Biochemist: The target is a DnaA/Hda family protein from Lactobacillaceae, possibly a single domain of it.

Target sequence: MMNNDHLKMILVRGENYEFRERLINQAFDTGVTIVEVEQFMEDYEASQRGGQVGAQKFKDRYDDYDVLVIENLEQLAGNRAKLQEKLFDRVYARSHAGKLTVLSGNAAFIIAGESEEYLQMLSLGKNIFVG

Starting binder sequence: MKLRLEEVELYEDEDGELMVILIIKGDPTLKQILRIADVIEEIPGVRNAEYNVKKDGIVTVQFAVDDKKTAEEVVKKLQELLDDPEFQ

This is the structural model for those sequences.
């Protein structure tokens, strides 16, 4: 049985973007890659146009980052279940490889009713409110 | 700056649930906060831990506990971590 409650991920939540980024950057001297969630969505869409090769390049790229930070996660809110699931897939793969993913955004980015695995990830993750 | 457990408050909320507030000072890094969180959350009887990080380097931790002994165990384990020179 697969258990999602030990994923290597954290949520950093607060309205002040500059404070979130400062805290994150100070914690990780090297190896941090910050990707806006809108860029993640664009990269996923581009990967679909590349077939299996494109899809594999997308996975390899996102899984290879030492520490991956996804910023402004609230923009993935709402009726975006497929993209939510794709982000979950990357967090899961990275966690299995021992790599940390940081999900960062404002405090109100709880996503209701879209992707069950993504919502379970968010509910079980460590929540750090900054502020 | 050296991390310190500055305050421990134990109170009962309006539903009768036993709550703990911890004030930690010393401007901990996110890594240190995550280590602190691991120590607190692995103690049986701790529920619903929340971590609030302020720009002045103060972290407020709130959680529910089953009884006073659980709260005492959290404080003991946290102080052991804070006293560990490899952690500081």
């Amino acid at each position: 049985m697969m258990n999602n409650d030990h994923l290597k991920m954290i949520l950093v939540r607060g309205e002040n973007y500059e404070f979130r980024e400062r805290l994150i950057n100070q914690a990780f001297d090297t190896g941090v890659t910050i990707v806006e969630v809108e860029q993640f969505m664009e990269d996923y869409e581009a990967s679909q146009r590349g077939g299996q090769v494109g899809a594999q390049k997308f996975k390899d790229r996102y899984d290879d980052y030492d520490v991956l930070v996804i910023e402004n996660l609230e923009q993935l809110a709402g009726n975006r279940a497929k993209l939510q699931e794709k982000l979950f897939d990357r967090v899961y793969a990275r966690s299995h490889a021992g790599k940390l993913t940081v999900l960062s955004g404002n405090a109100a980015f709880i996503i209701a009713g879209e992707s069950e695995e993504y919502l379970q990830m968010l509910s079980l993750g460590k929540n750090i409110f900054v502020g | 700056m050296k991390l310190r457990l500055e305050e421990v408050e134990l109170y009962e909320d309006e539903d009768g649930e036993l709550m703990v507030i911890l004030i930690i000072k010393g401007d901990p890094t996110l890594k240190q906060i995550l280590r602190i969180a691991d120590v607190i959350e692995e103690i049986p009887g701790v529920r619903n831990a929340e971590y609030n990080v302020k720009k002045d380097g103060i972290v407020t931790v709130q959680f529910a506990v089953d009884d006073k002994k659980t709260a005492e165990e959290v404080v003991k384990k946290l102080q052991e971590l804070l006293d560990d020179p490899e952690f500081q």

Structural biologist: Every structure and every gain, loss or lack of change discussed here is computed, not measured.

Biochemist: What does E50V do in the binder's third strand?

Structural biologist: It is predicted to improve binding. Glu50 has no lasting contact with the target, whereas valine rests against the target's Phe129. A branched, nonpolar side chain suits both a strand and an aromatic neighbor, which probably explains the gain. This variant becomes the incumbent, the best design so far and the basis for further mutations.

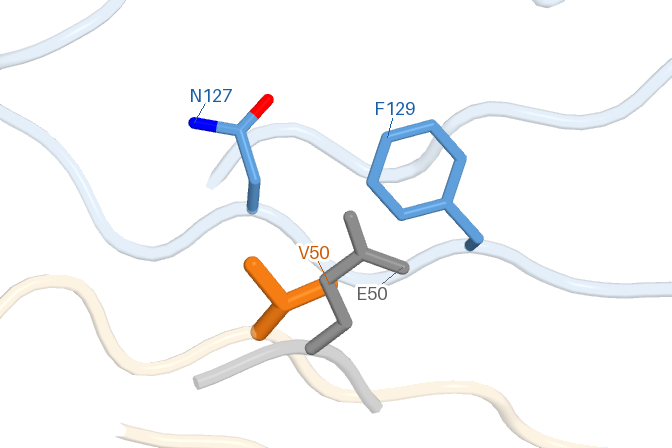
E50V near the target's Asn127 and Phe129, with the old side chain gray, the new one orange and target residues blue. Each close-up shows one of several predicted models, with close polar atoms joined by dashes; only those that persist from model to model count as bonds in the text.

Biochemist: How about D38H in the first helix, together with Y51F in the third strand?

Structural biologist: The predicted effect is negative. Asp38 forms a salt bridge with the target's Lys126, and histidine makes no stable contact in its place. Phe51 retains tyrosine's contact with the target's Ile128 and its backbone hydrogen bond to Phe129, but loses the one to Asn127. The binder's Leu34 gains contact with that lysine. Either mutation could be responsible, and neither is kept.

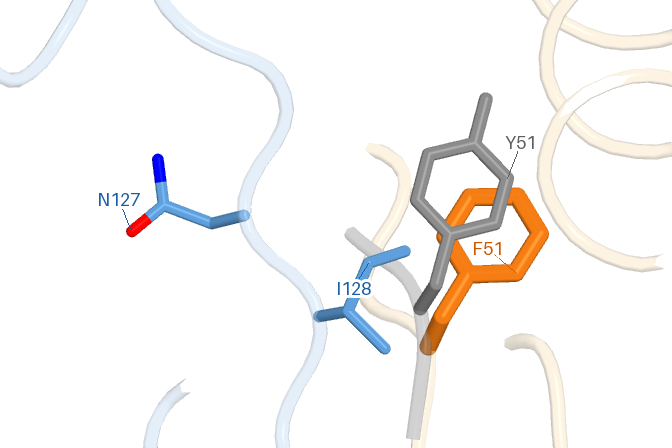
Y51F beside the target's Asn127 and Ile128.

Biochemist: And L34K, in the first helix?

Structural biologist: It is computed to be strongly unfavorable. Leu34 lies against the target's Ile10, but with lysine the binder cannot be placed on the target with any confidence, so there are no new contacts to interpret. Presumably a charge is poorly tolerated on this nonpolar patch. Leucine stays.

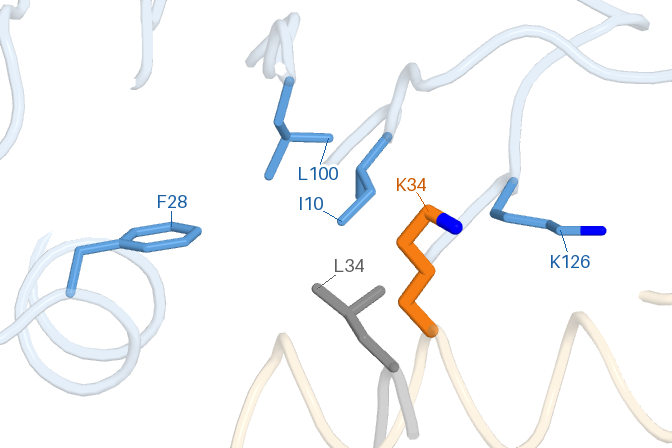
L34K with the target's Ile10, Phe28, Leu100 and Lys126.

Biochemist: What happens with D38M?

Structural biologist: This mutation is predicted to impair binding. The salt bridge to the target's Lys126 disappears, and methionine finds no consistent partner. With only one residue changed, the result suggests that aspartate's negative charge matters here, and the incumbent retains it.

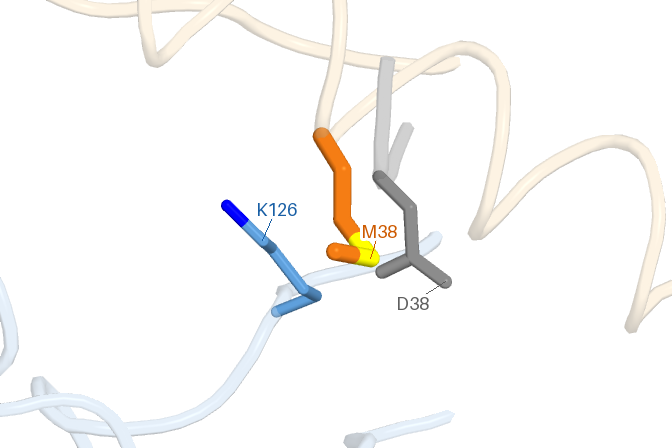
D38M and the target's Lys126.

Biochemist: Where does L34I leave the design?

Structural biologist: It is predicted to be beneficial, and this variant is the new incumbent. Isoleucine touches the target's Ile10 just as leucine does, while the binder's Glu41 loses its salt bridge to the target's Lys126. Those contacts don't explain the gain, though the different branching may fit the nonpolar surface more closely.

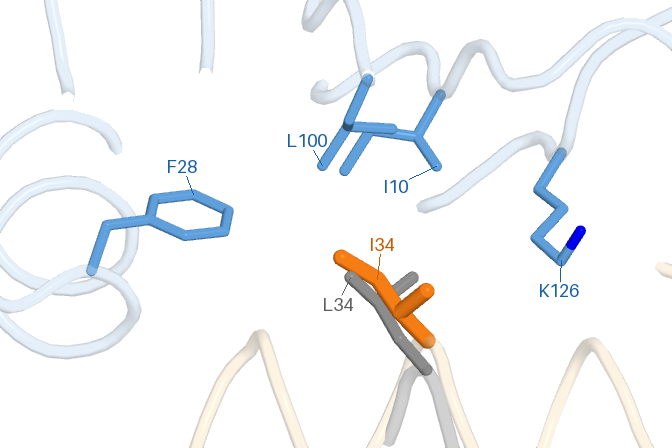
L34I among the target's Ile10, Phe28, Leu100 and Lys126.

Biochemist: What about isoleucine at position 38, D38I?

Structural biologist: That is predicted to be harmful, so it is dropped. Isoleucine only grazes the target's Lys126, where aspartate pairs with its charge. The binder's Glu41 regains its bridge to that lysine and Ile33 meets the target's Ile128, but these apparently fail to compensate. Histidine, methionine and isoleucine all lack aspartate's negative charge.

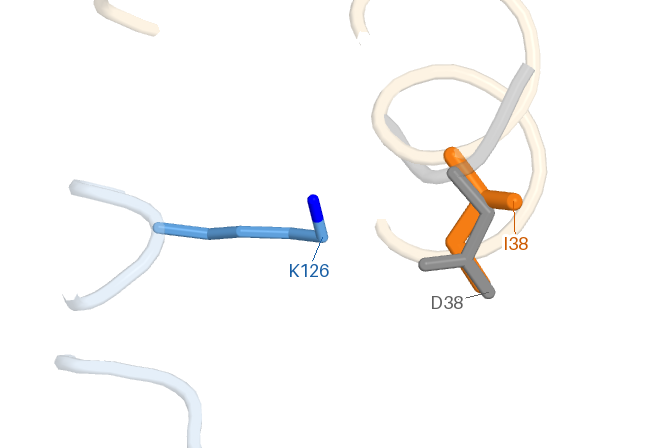
D38I next to the target's Lys126.

Biochemist: How does Y51E fare?

Structural biologist: The predicted effect is strongly negative. Glutamate keeps the backbone hydrogen bond to the target's Phe129, but gives up both the bond to Asn127 and the contact with Ile128. The binder's Glu41 again bridges to the target's Lys126. A charged side chain is probably a poor cover for a nonpolar residue, and the pairing between the strands appears to shorten. Tyrosine remains.

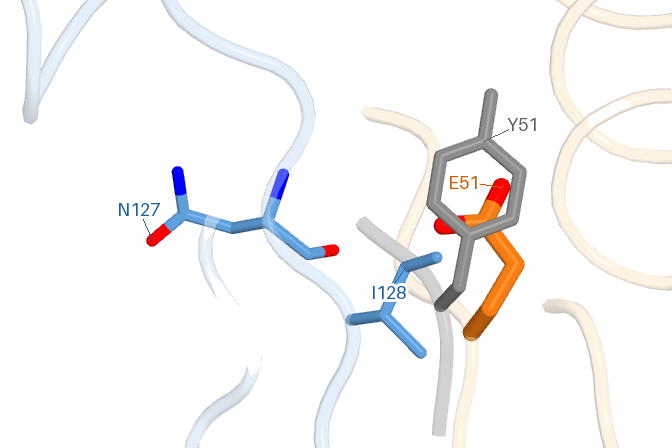
Y51E alongside the target's Asn127 and Ile128.

Biochemist: And an uncharged polar residue there, Y51N?

Structural biologist: It too is predicted to impair binding severely and is discarded. Asparagine does touch the target's Ile128 and keeps the backbone bond to Phe129, but the Asn127 bond is missing again. Elsewhere, the binder's Ile33 reaches the target's Ile128, while its Ile34 and Glu41 engage the target's Lys126. So charge alone seems not to be the trouble at position 51, and merely touching that isoleucine is insufficient.

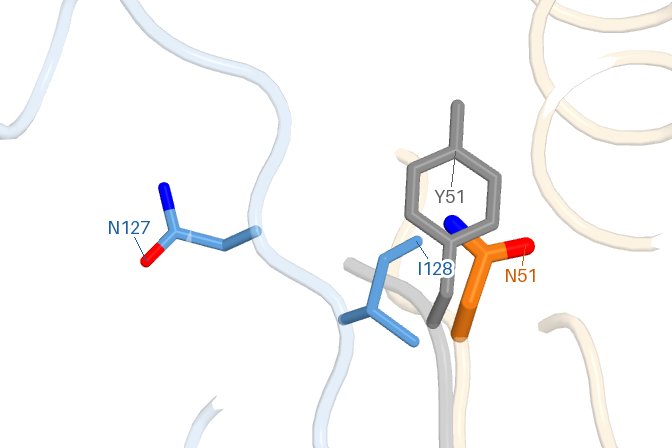
Y51N with the target's Asn127 and Ile128.

Biochemist: What does A49P do in the same strand?

Structural biologist: It is predicted to be neutral. Ala49 only brushes the target's Asn127, and proline has no persistent contact, so little is lost. The binder's Glu41 settles against the target's Lys126 and forms a salt bridge. Proline often disrupts strands, but seems tolerated at this fringe of the interface. With no advantage, it is not adopted.

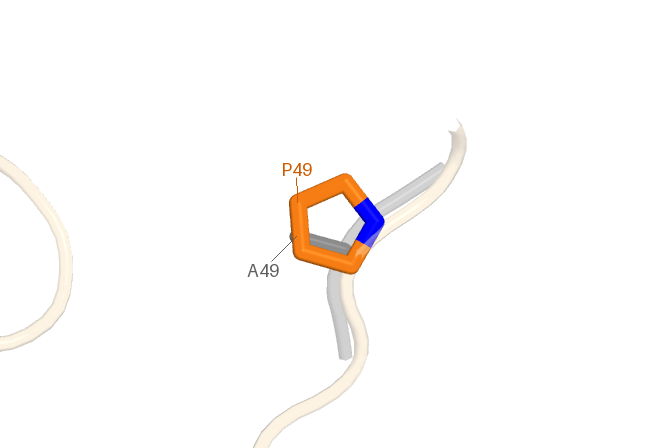
A49P, with no target residue near enough to be drawn.

Biochemist: What comes of L30F in the first helix?

Structural biologist: It is computed to be unfavorable. Leu30 nestles among the target's Ile10, Leu23, Ile24, Ala27 and Ile128. Phenylalanine keeps the last four but trades Ile10 for Val12. Both side chains are hydrophobic, so the likely problem is shape, with a rigid ring fitting this cluster less well. The incumbent keeps leucine.

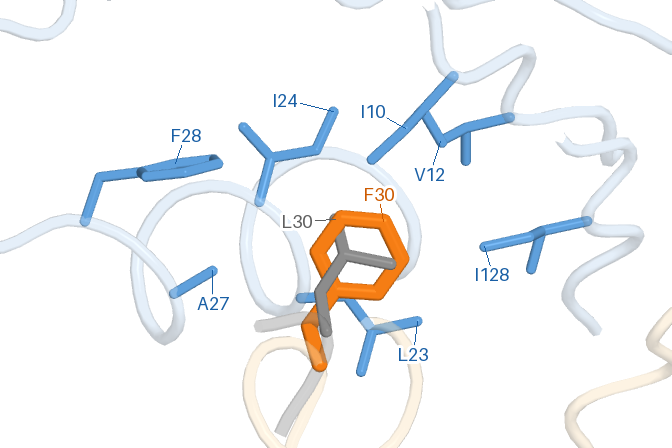
L30F amid the target's Ile10, Val12, Leu23, Ile24, Ala27, Phe28 and Ile128.

Biochemist: Take A37Q in that helix, combined with K55M in the loop after the third strand.

Structural biologist: Together they are predicted to be very deleterious, and both are set aside. Met55 contacts the target's Phe19, as lysine does. Gln37 keeps alanine's contact with the target's Lys126 and extends to Ile128. Meanwhile the binder's Tyr51 loses both Ile128 and its bond to Asn127 on the target, and its Leu30 loses the target's Ile10. New contacts from the binder's Lys31 and Glu41, to the target's Phe28 and Lys126 respectively, don't offset this. Glutamine may crowd out the tyrosine, but the two mutations cannot be judged separately.

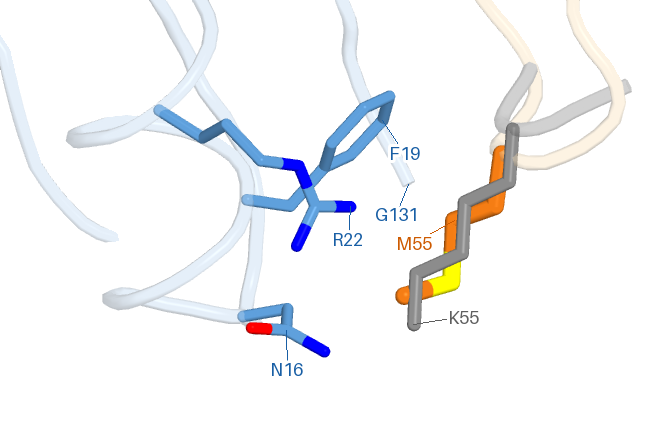
K55M near the target's Asn16, Phe19, Arg22 and Gly131.

Biochemist: How does A49L compare with the incumbent?

Structural biologist: Its predicted effect is negative, so alanine stays. Leucine loses alanine's faint touch on the target's Asn127 and gains no partner. The binder's Glu41 engages the target's Lys126, as it does with proline, but this time Tyr51 in the binder loses its backbone bond to the target's Asn127. That may be why the two replacements differ.

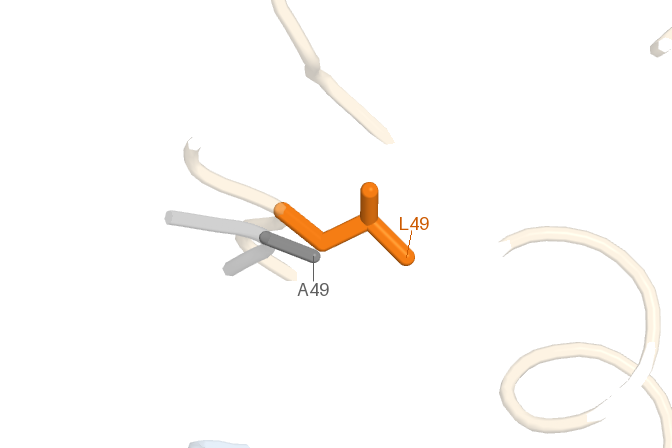
A49L, with no target residue within drawing range.

Biochemist: And V53I, further along the strand?

Structural biologist: This is predicted to be helpful. Isoleucine preserves valine's backbone hydrogen bonds to the target's Phe129 and Gly131 and its contact with Val130, and also reaches Ile128. The extra carbon plausibly fills nonpolar space without disturbing the strand pairing. The variant takes over as incumbent.

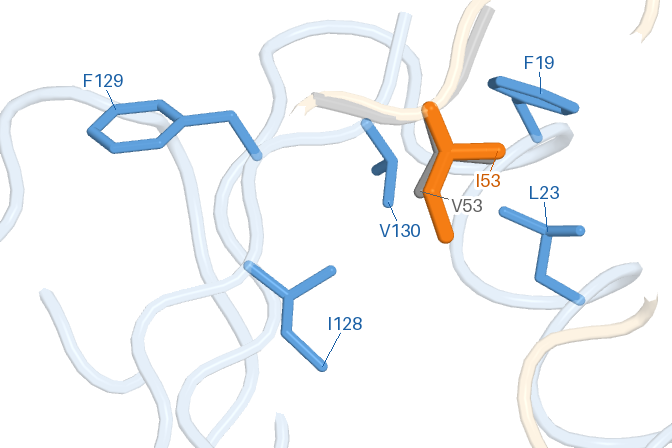
V53I with the target's Phe19, Leu23, Ile128, Phe129 and Val130.

Biochemist: What is the result for Y51V?

Structural biologist: It is predicted to be deleterious and is not retained. Valine holds on to the target's Ile128 and the backbone bond to Phe129, but not the bond to Asn127. The binder's Lys31, Ile33 and Ile34 gain contacts, yet its Leu30 loses the target's Leu23 and Ile24, and its Ile53 loses the target's Ile128. The smaller residue may let the binder shift away from the hydrophobic cluster.

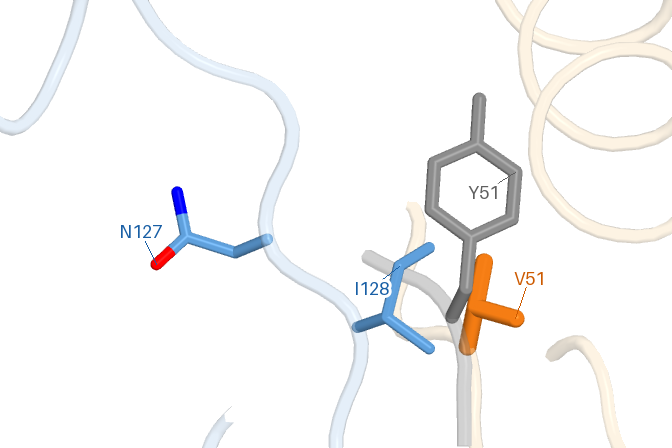
Y51V by the target's Asn127 and Ile128.

Biochemist: What about reversing a charge in the first helix with E41R?

Structural biologist: The mutation is computed to be highly unfavorable. In the incumbent, Glu41 only skims the target's His6 and Lys126. Arginine lies against both and makes hydrogen bonds to the target's His6 and to the backbone of Leu124 and Gly125. However, it also puts a positive charge close to that lysine, and repulsion probably outweighs the added bonds. Glutamate is kept.

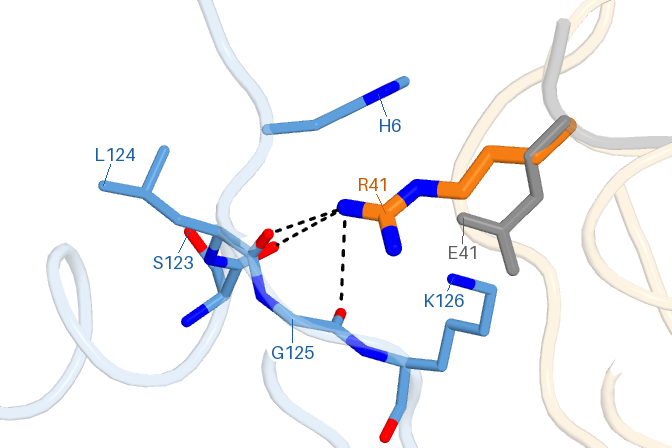
E41R with the target's His6, Ser123, Leu124, Gly125 and Lys126.

Biochemist: What does Y51F do on its own?

Structural biologist: It is predicted to impair binding greatly, so tyrosine stays. Phenylalanine maintains the contact with the target's Ile128 and the backbone bond to Phe129, but loses the Asn127 bond, like every replacement tried here. The binder's Leu30 also loses the target's Leu23, while its Glu41 bridges to the target's Lys126. Only a hydroxyl has been removed, and the lost bond is between backbones, so any role of the hydroxyl in holding it must be indirect. The contacts don't fully explain so large an effect.

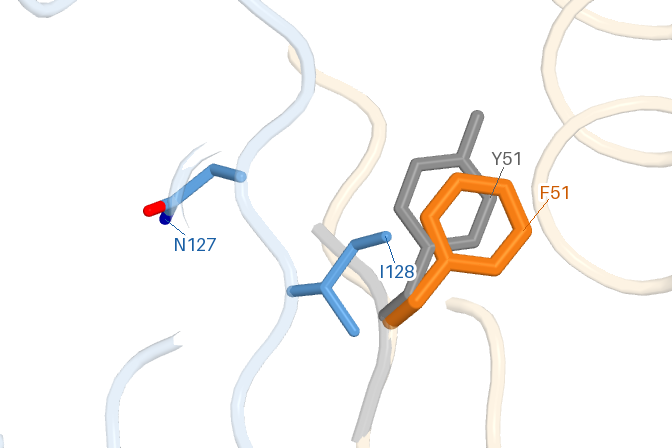
Y51F and the target's Asn127 and Ile128.

Biochemist: And I21T in the second strand, with I33V in the first helix?

Structural biologist: The pair's predicted effect is positive, and both mutations enter the incumbent. Position 21 has no regular contact with the target before or after, and Val33, like isoleucine, only just reaches the target's Ile128. The new contact is elsewhere, between the binder's Ile53 and the target's Leu23. A subtle repacking might account for it, but neither mutation can be credited alone.

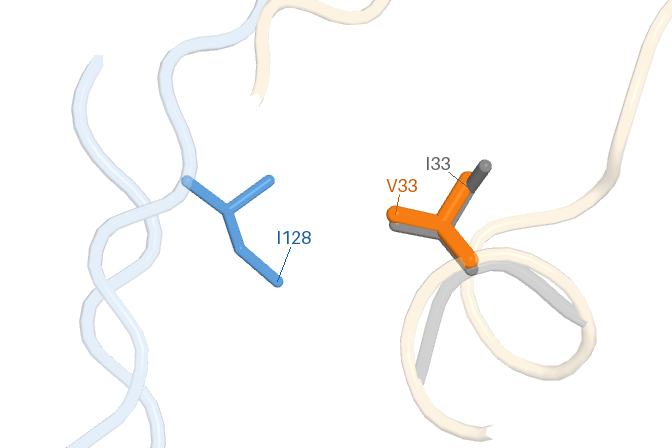
I33V near the target's Ile128.

Biochemist: Which design is best overall?

Structural biologist: That last variant, carrying I21T, I33V, L34I, E50V and V53I. It is predicted to bind far better than the starting design, and its interface is modelled with confidence.

Final binder sequence: MKLRLEEVELYEDEDGELMVTLIIKGDPTLKQVIRIADVIEEIPGVRNAVYNIKKDGIVTVQFAVDDKKTAEEVVKKLQELLDDPEFQ

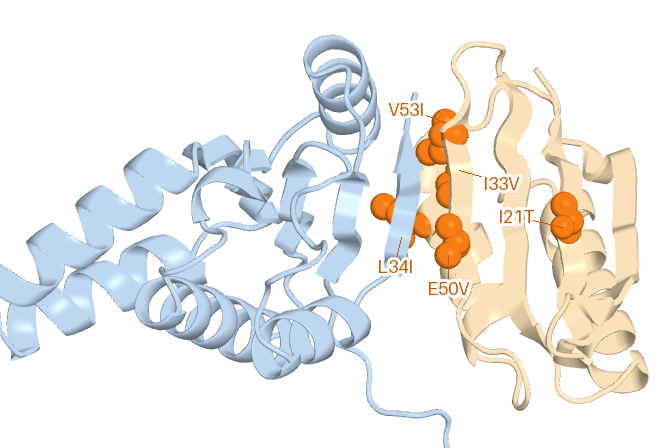
The final complex, with the target pale blue, the binder pale orange and side chains that differ from the start as orange spheres.

Biochemist: So what does this target want from a binder?

Structural biologist: The predictions favor a strand paired with the target's own, beside a helix that covers its hydrophobic patch. In the strand, the binder's Tyr51 and Ile53 make backbone bonds to the target's Asn127, Phe129 and Gly131. Tyrosine is preferred over every alternative tried at 51, and branched nonpolar residues suit 50 and 53, covering the target's Phe129 on the one hand and Leu23, Ile128 and Val130 on the other.

In the helix, they favor aliphatic side chains: leucine at 30, against the target's Leu23, Ile24, Ala27 and Ile128, and isoleucine at 34, against its Ile10, Phe28 and Lys126. Aspartate at 38 supplies the counter-charge to that lysine. Alanine at 37 and lysine at 55 are the safer choices, though they were only changed together.

They argue against positive charge at 34 or 41, phenylalanine at 30, leucine at 49, an uncharged residue at 38, and added contacts that come at the expense of the strand pairing.